Designing a minibinder against a uracil-DNA glycosylase-like protein

The target is a uracil-DNA glycosylase-like domain-containing protein from Bacillota, possibly a single domain of it: MKLAVISPWPELTAPVEARECARCGLAGQRKRVIWGEGTPGAPVMIILDNPGAREDKEGRPFVCGTRLALREAMERGGLRPEDVFLTFLLKCRPIRSYDRESSRSACLPYLKEQIMDMRPRLLVCMGNVVTGTLFSGHEVKDLRGRRLAYENLPALATYHPLAARRRPNLLKLIASDLADAAEYLKRG

The starting design is a minibinder of 66 residues: QKFDVSEYNWEGLTPQEVYEMARELMRYLRRNGLDTPEAYRQVREAARDAFFRAMAAEAAAAQQQQ

Backbone model:
């Protein structure tokens, strides 16, 4: 049984109070607030840095280089789409310069709310923006392979899927890190 | 365990409604001190099962409209 397995995960509608968010300057850049997509009871939450152009414009999941690389890494690592909910550190797409630290700080409470409201078993932080924000400025290269914790949940860090589009050798590393995630799910 | 997810009706929900129900149940658990690992597991598993039923129902409805 294989419903259109990955595409599209249903996008979740942002809570009413978040739809008109003005907490940071990205309110002036976005077309809409993007909350996340995927399986509501998913044991793994994957966190990317921000939505892309397609998510911002039409709200439909878009198969782009990032999503293709992520899917390939998940398949190779044995992490099933039905076990994943995908969200973002920033709920708004940046298209111009913006105050990065201010926006990340202002938006982070939404991510914490999602973590509390979904209670996944494991967080997967993809890329240096997410990793640095959640783990005191540390980089993926220094934290991947380690057992981390965020908001009292286990976490791991790995490279951003887009990096694999530019450096294909990173796909193997991402897949290996997602295999660790899949193995973690089997233990419990 | 005192929390029992089977007391809640997950039938007939859209995918968005499944998510909203799961979210509200997670908040209920925390608010009432029932937020044990077992209670979280019950909500996650029920929501996942209901979600796939909801997705299948939407796919079937879309096919009937073609």
């Amino acid at each position: 049984m294989k419903l259109a397995v990955i595409s599209p995960w249903p996008e979740l509608t942002a809570p009413v109070e978040a739809r008109e968010c003005a907490r940071c300057g990205l309110a002036g850049q976005r077309k809409r607030v993007i909350w996340g997509e995927g399986t509501p009871g998913a044991p793994v939450m994957i966190i990317l840095d921000n939505p892309g152009a397609r998510e911002d414009k039409e709200g439909r999941p878009f198969v782009c280089g990032t999503r293709l690389a992520l899917r390939e890494a998940m398949e190779r690592g044995g992490l099933r789409p039905e076990d994943v909910f995908l969200t973002f550190l920033l709920k708004c797409r940046p298209i111009r310069s913006y105050d990065r630290e201010s926006s990340r700080s202002a938006c982070l409470p939404y991510l914490k709310e999602q973590i509390m409201d979904m209670r996944p078993r494991l967080l997967v932080c993809m890329g240096n923006v997410v990793t640095g924000t959640l783990f005191s400025g540390h980089e993926v290269k220094d934290l991947r392979g380690r057992r981390l914790a965020y908001e009292n949940l286990p976490a791991l860090a790995t490279y951003h899927p887009l990096a694999a589009r530019r450096r294909p050798n990173l796909l193997k590393l991402i897949a290996s890190d997602l295999a660790d995630a899949a193995e973690y799910l089997k233990r419990g | 365990q005192k929390f029992d997810v089977s007391e809640y009706n997950w039938e007939g929900l859209t995918p968005q409604e499944v998510y909203e129900m799961a979210r509200e149940l997670m908040r209920y658990l925390r608010r009432n001190g029932l937020d044990t690992p077992e209670a979280y597991r019950q909500v996650r598993e029920a929501a996942r099962d209901a979600f796939f039923r909801a997705m299948a129902a939407e796919a079937a409805a879309a096919q009937q409209q073609q």

The site combines loops with part of a helix. The target's helical residues Glu113 and Asp117 form an acidic patch facing Arg23, Arg27 and Arg30 on the binder's first helix. Nearby, target Leu12, Pro40 and Met118 offer a nonpolar surface to binder Tyr19. The binder's second helix lies across target loops that include Pro10, Thr39 to Gly41, Glu82, Asp83, Arg119 and Arg121. All structures and binding effects here are computed rather than measured, so they may be mistaken.

Each mutant is made from the running best and compared with it, beginning with the starting design.

The first mutant is Arg23→Leu, and predicted binding is reduced. The arginine touches target Pro15 and forms salt bridges with target Glu113 and Asp117. The mutant cannot be placed reliably on the target, but leucine has no charge to offer these acids, which is a plausible cause.

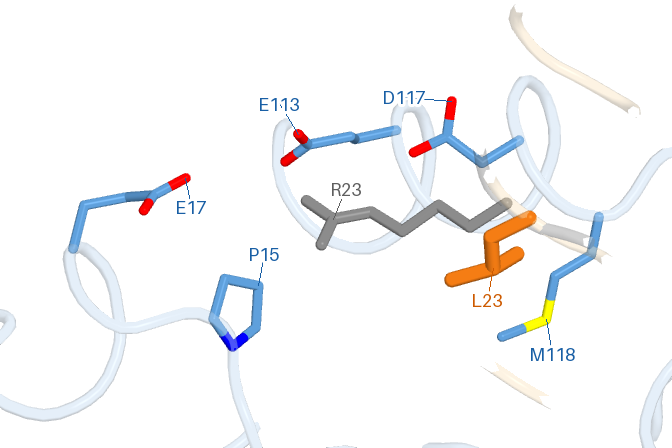
Arg23→Leu near target Pro15, Glu113 and Asp117, with the old side chain gray, the new one orange and target residues blue. Only one of the repeated predictions is pictured each time, with dashes for its possible hydrogen bonds; the text goes by what most predictions agree on, which may be fewer bonds.

Arg44→Asp, on the second helix, reduces predicted binding. Arginine lies against target Gly41 and Arg121 and donates a hydrogen bond to the backbone of target Arg119. Aspartate keeps only the Gly41 contact, though binder Arg48 and Phe51 gain contacts. The arginine's reach and hydrogen bond seem to outweigh any repulsion from target Arg121.

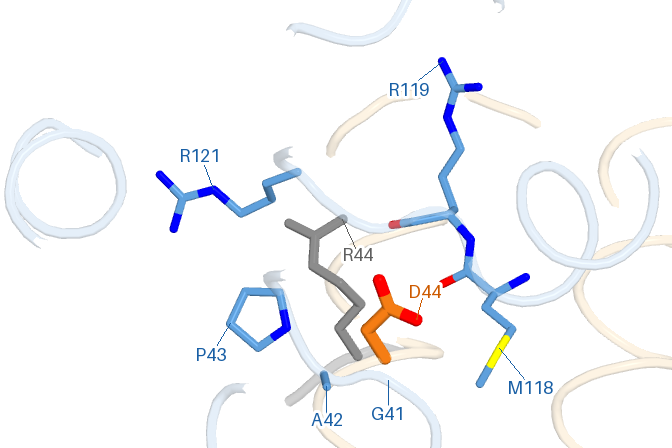
Arg44→Asp beside target Gly41, Arg119 and Arg121.

With Tyr40→Phe and Ala47→Ile together, predicted binding is reduced. Both second-helix positions keep their partners, target Arg119 and Pro40 respectively, while binder Val18 loses touch with target Pro40. The missing hydroxyl or the bulkier isoleucine could be responsible, but the contacts do not settle it.

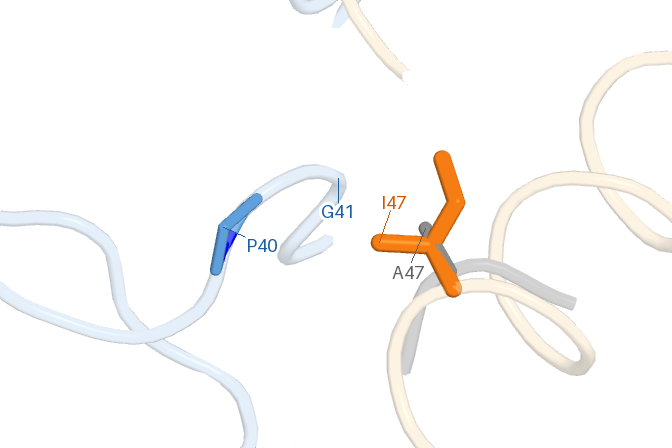
Ala47→Ile next to target Pro40 and Gly41.

Combining Arg44→Glu with Arg48→Tyr greatly reduces predicted binding. No dependable arrangement of the complex emerges. The changes remove the side chains that hydrogen bond to target Arg119 and pair with target Asp83. Both losses may matter, though their shares cannot be separated.

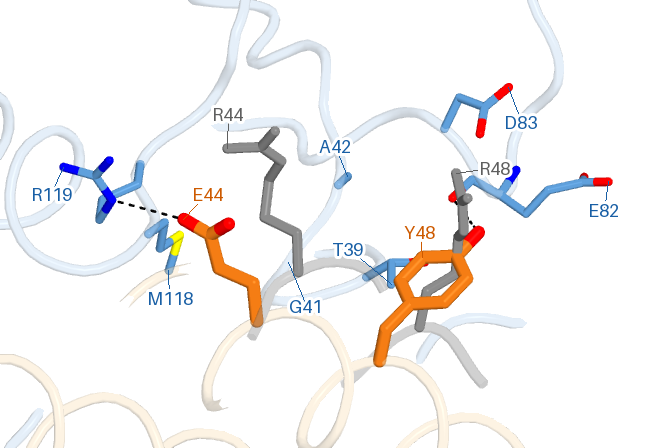
Arg44→Glu and Arg48→Tyr among target Thr39, Gly41, Asp83 and Arg119.

The next mutant carries Arg27→Asn and Phe51→Trp, and its predicted binding is reduced. Binder Arg27 forms salt bridges with target Glu113 and Asp117, whereas the short, neutral asparagine only grazes Asp117. Tryptophan keeps the phenylalanine's contacts with target Pro10, Thr39 and Pro40 and adds Gly38, while binder Arg48 gains a contact and Val18 and Phe52 lose some. The larger ring may fail to repay the lost salt bridges, or may itself be a burden.

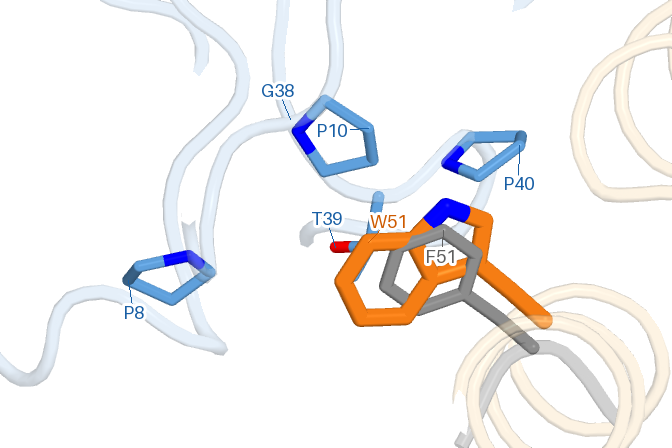
Phe51→Trp beside target Pro10, Gly38, Thr39 and Pro40.

For Tyr19→Ile with Arg30→Asp, predicted binding is reduced. The mutant's placement is uncertain, so only the old contacts offer clues. Tyrosine spans target Leu12, Pro40 and Met118, a surface isoleucine may be too short to cover. Binder Arg30 hydrogen bonds to the backbone of target Met116 and pairs with target Asp117, which an aspartate would tend to repel.

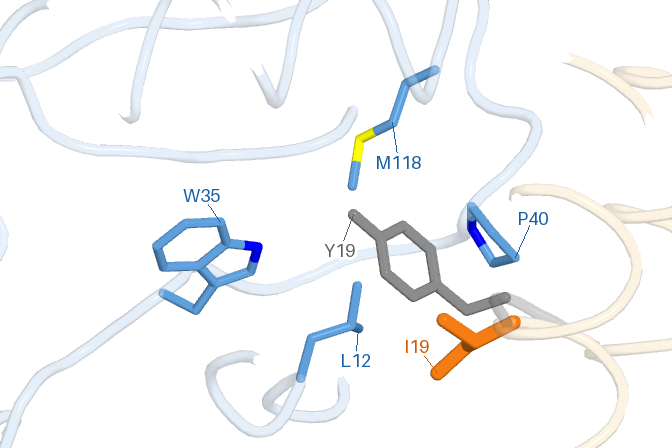
Tyr19→Ile among target Leu12, Trp35, Pro40 and Met118.

Tyr19→Asp together with Arg27→Lys leaves predicted binding sharply reduced. The complex cannot be modelled with confidence. Lysine preserves the positive charge facing the acidic patch, while aspartate swaps an aromatic ring for a charge in nonpolar surroundings. Chemistry makes the aspartate the likelier culprit, although neither change is tested alone.

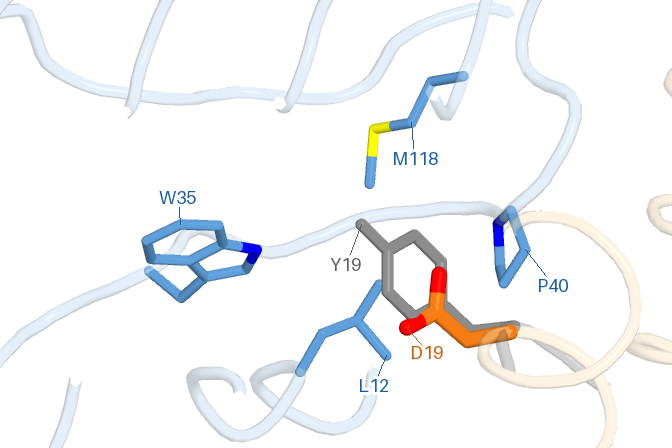
Tyr19→Asp with target Leu12, Trp35, Pro40 and Met118.

When Tyr19→Met is paired with Arg30→Gln, predicted binding is reduced. Of the tyrosine's partners, methionine retains only target Leu12. Glutamine keeps the hydrogen bond to target Met116 but cannot form the salt bridge with Asp117. Binder Gln16 also loses its hydrogen bond to the backbone of target Thr13, and binder Val18 and Phe52 lose contacts, suggesting a wider loosening.

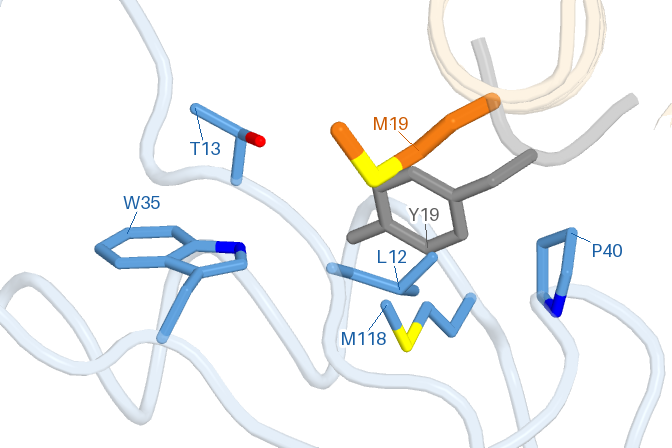
Tyr19→Met near target Leu12, Thr13, Pro40 and Met118.

Tyr40→Gly on its own reduces predicted binding. The tyrosine rests against target Arg119, whereas glycine makes no lasting contact. A new contact between binder Tyr19 and target Trp35 apparently does not compensate. Glycine also tends to destabilize helices, which may add to the cost.

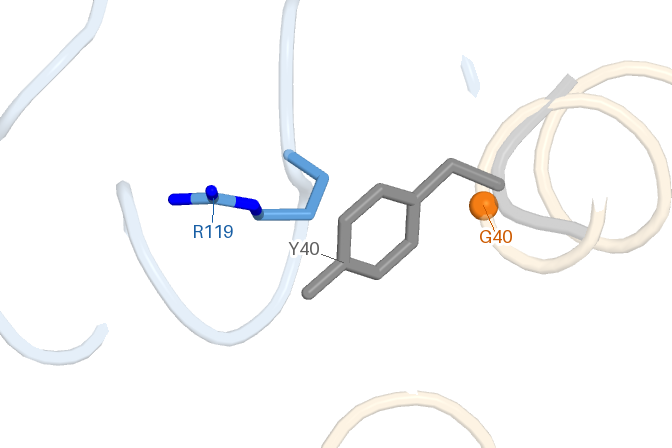
Tyr40→Gly beside target Arg119.

After the single change Arg30→Phe, predicted binding is reduced. The ring still touches target Met116, but the backbone hydrogen bond and the salt bridge to target Asp117 are gone. This suggests that the arginine's polar interactions supply something that nonpolar contact does not replace.

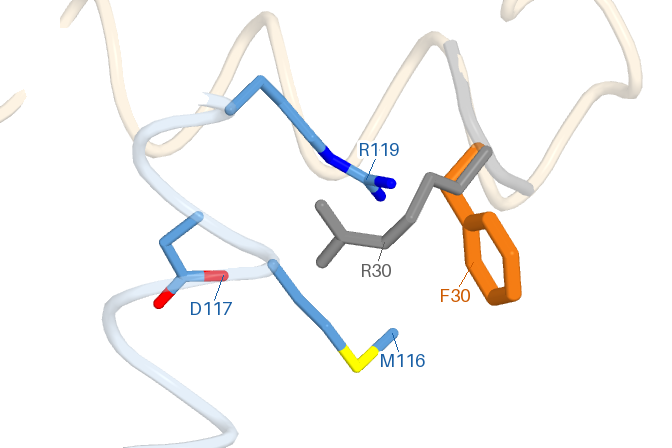
Arg30→Phe near target Met116, Asp117 and Arg119.

A mutant with Met26→Gln and Ala56→Ser shows reduced predicted binding. On the first helix, methionine lies against target Asp117 and Arg119, while glutamine reaches only Asp117. Binder position 56 has no persistent target contact in either form, and binder Tyr19 gains one with target Trp35. Losing the Arg119 contact is a reasonable explanation, but serine could also weaken the second helix.

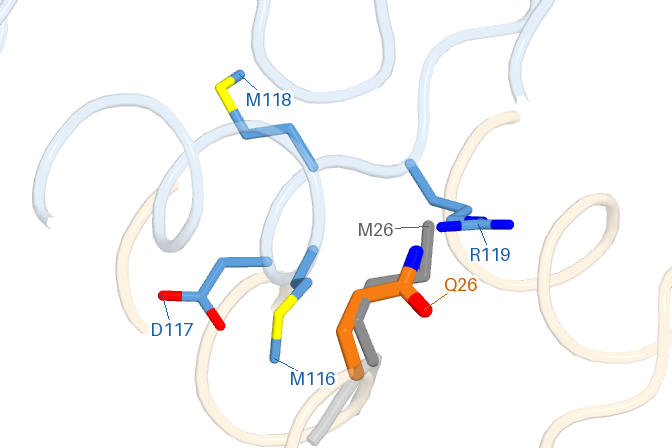
Met26→Gln alongside target Met116 to Arg119.

Arg30→Met plus Tyr40→Met greatly reduces predicted binding, and the binder finds no reliable position. Methionine can reproduce neither the arginine's polar bonds to target Met116 and Asp117 nor the flat ring against target Arg119. Weakening both neighboring contacts at once may explain the size of the drop.

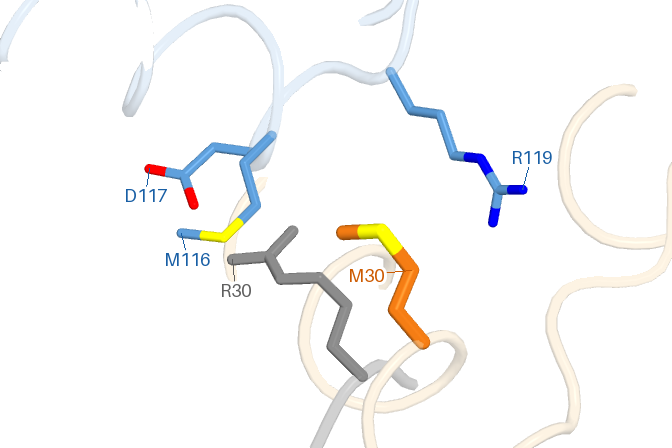
Arg30→Met beside target Met116, Asp117 and Arg119.

With Arg27→Pro and Arg44→Gln, predicted binding is strongly reduced. The modelled complex is too uncertain to show new contacts. Proline cannot form salt bridges with target Glu113 and Asp117 and may distort the first helix, since it lacks a backbone amide hydrogen. Glutamine may also fall short of the backbone of target Arg119.

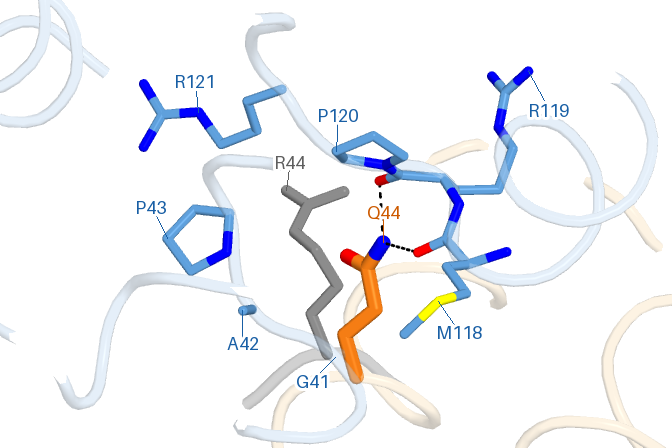
Arg44→Gln among target Gly41, Arg119 and Arg121.

Phe51→Ala improves predicted binding, and this mutant becomes the running best. The phenylalanine touches target Pro10, Thr39 and Pro40, while alanine touches only Pro40, and binder Arg48 now reaches target Gly41. A small side chain may let the second helix settle more comfortably against this loop. That Gly41 contact also appears in mutants with reduced predicted binding, however, so it cannot explain the gain alone.

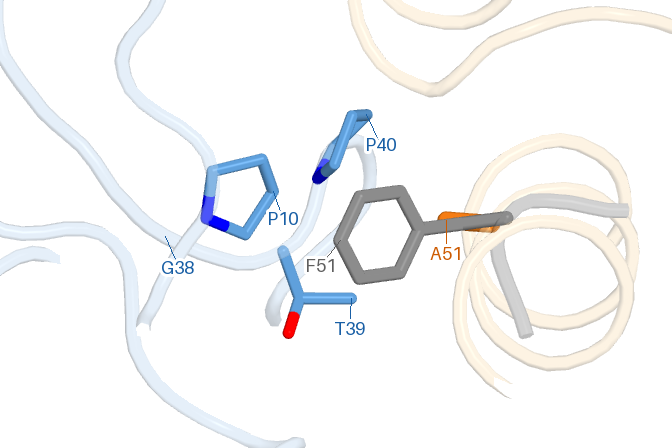
Phe51→Ala next to target Pro10, Thr39 and Pro40.

On this background, Arg23→Glu greatly reduces predicted binding. In the running best the arginine lies against target Asp117, and the mutant has no trustworthy placement. Glutamate probably repels the acidic patch. Together with the leucine result, this points to a preference for positive charge here.

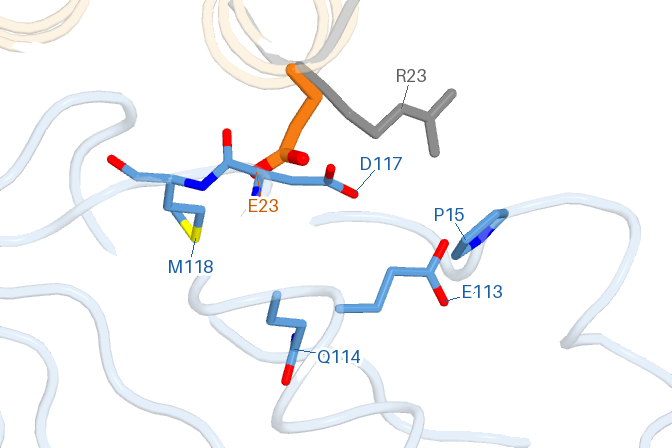
Arg23→Glu, overlaid on the earlier design's pose, near target Pro15, Glu113 and Asp117.

With Ala22→Gln and Ala47→Thr, predicted binding is improved, and both changes join Ala51 in the running best. Each alanine only brushes the target. Glutamine, on the first helix, now contacts target Met118 and hydrogen bonds to its backbone, while threonine sits against target Pro40 and Gly41. These gains appear to outweigh the loss of binder Val18's contact and binder Arg48's backbone hydrogen bond, both with target Pro40. Either change, or both, could be responsible.

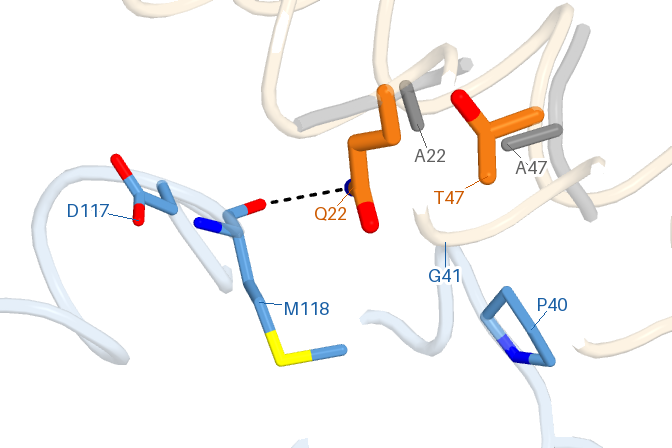
Ala22→Gln and Ala47→Thr with target Pro40, Gly41, Asp117 and Met118.

Phe52→Arg leaves predicted binding essentially unchanged, so the running best keeps phenylalanine. The ring touches target Thr39 and Glu82, whereas arginine finds no stable partner, even with that glutamate nearby. Binder Val18 regains target Pro40. Either the ring contributes little or this regained contact offsets its loss.

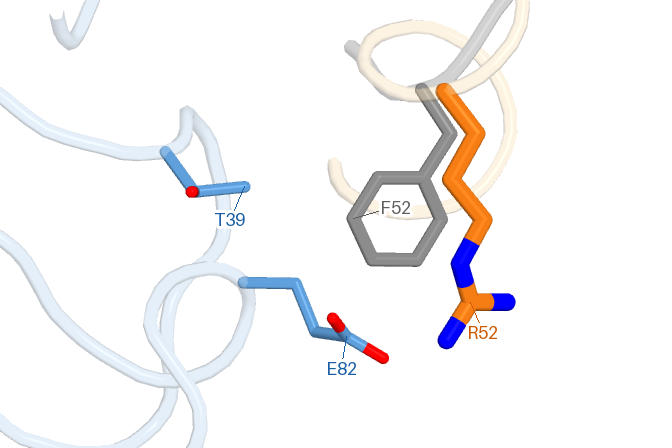
Phe52→Arg beside target Thr39 and Glu82.

Pairing Arg48→Ser with Met55→Gln reduces predicted binding. Serine keeps the contact with target Gly41 but loses the salt bridge to Asp83. Glutamine touches target Trp9 in place of Pro10 and Thr39. Binder Phe52 also loses its contacts, although Val18 regains target Pro40, so this end of the second helix may be less well held.

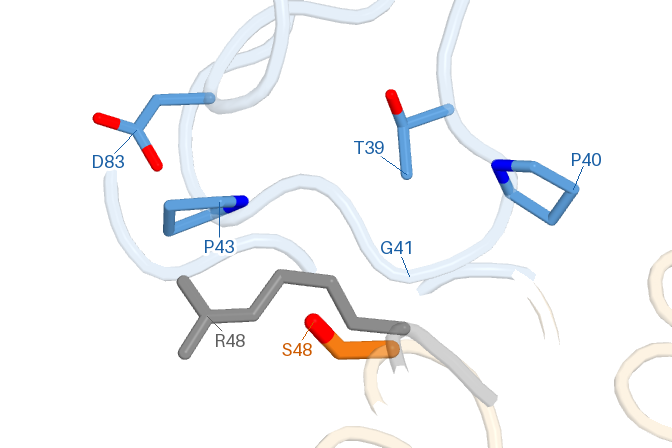
Arg48→Ser near target Thr39, Gly41 and Asp83.

The best design overall carries Ala22→Gln, Ala47→Thr and Phe51→Ala. Its interface is modelled with confidence, and its predicted binding is greatly improved over the start.

Its sequence is: QKFDVSEYNWEGLTPQEVYEMQRELMRYLRRNGLDTPEAYRQVREATRDAAFRAMAAEAAAAQQQQ

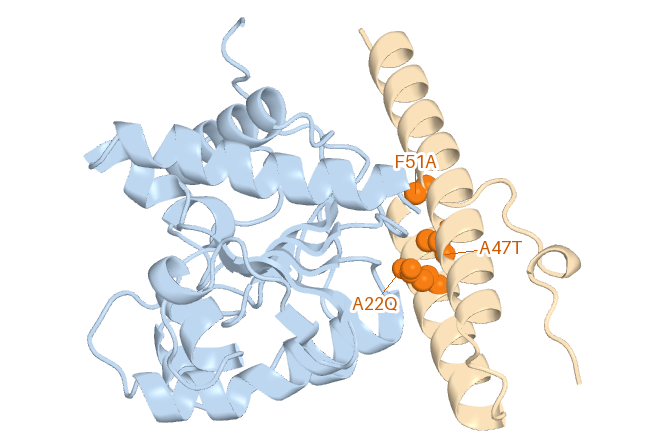
The whole final complex, with the target pale blue, the binder pale orange and the side chains that differ from the start as orange spheres.

The predictions favor a binder whose first helix presents positive charge to target Glu113 and Asp117, through Arg23, Arg27 and Arg30. They also favor hydrogen bonds to the target's backbone: binder Arg30 to Met116, binder Gln22 to Met118 and binder Arg44 to Arg119. Around these, binder Tyr19 covers target Leu12, Trp35, Pro40 and Met118 with an aromatic ring, binder Met26 and Tyr40 lay large side chains against target Arg119, and binder Arg48 pairs with target Asp83. Facing the target's Pro40 loop, the preference is for compact side chains, as in binder Thr47 and Ala51. The evidence is most direct for binder positions 23, 30, 40, 44 and 51, each changed alone, while the other preferences rest on paired changes. Binder position 52 appears more tolerant.

The predictions argue against acidic or neutral replacements for the interface arginines, against giving up either interface tyrosine, and against glycine or proline at the helical positions tried. Nor do they reward bulk for its own sake, since at binder position 51 the favored side chain is the one that touches the target least.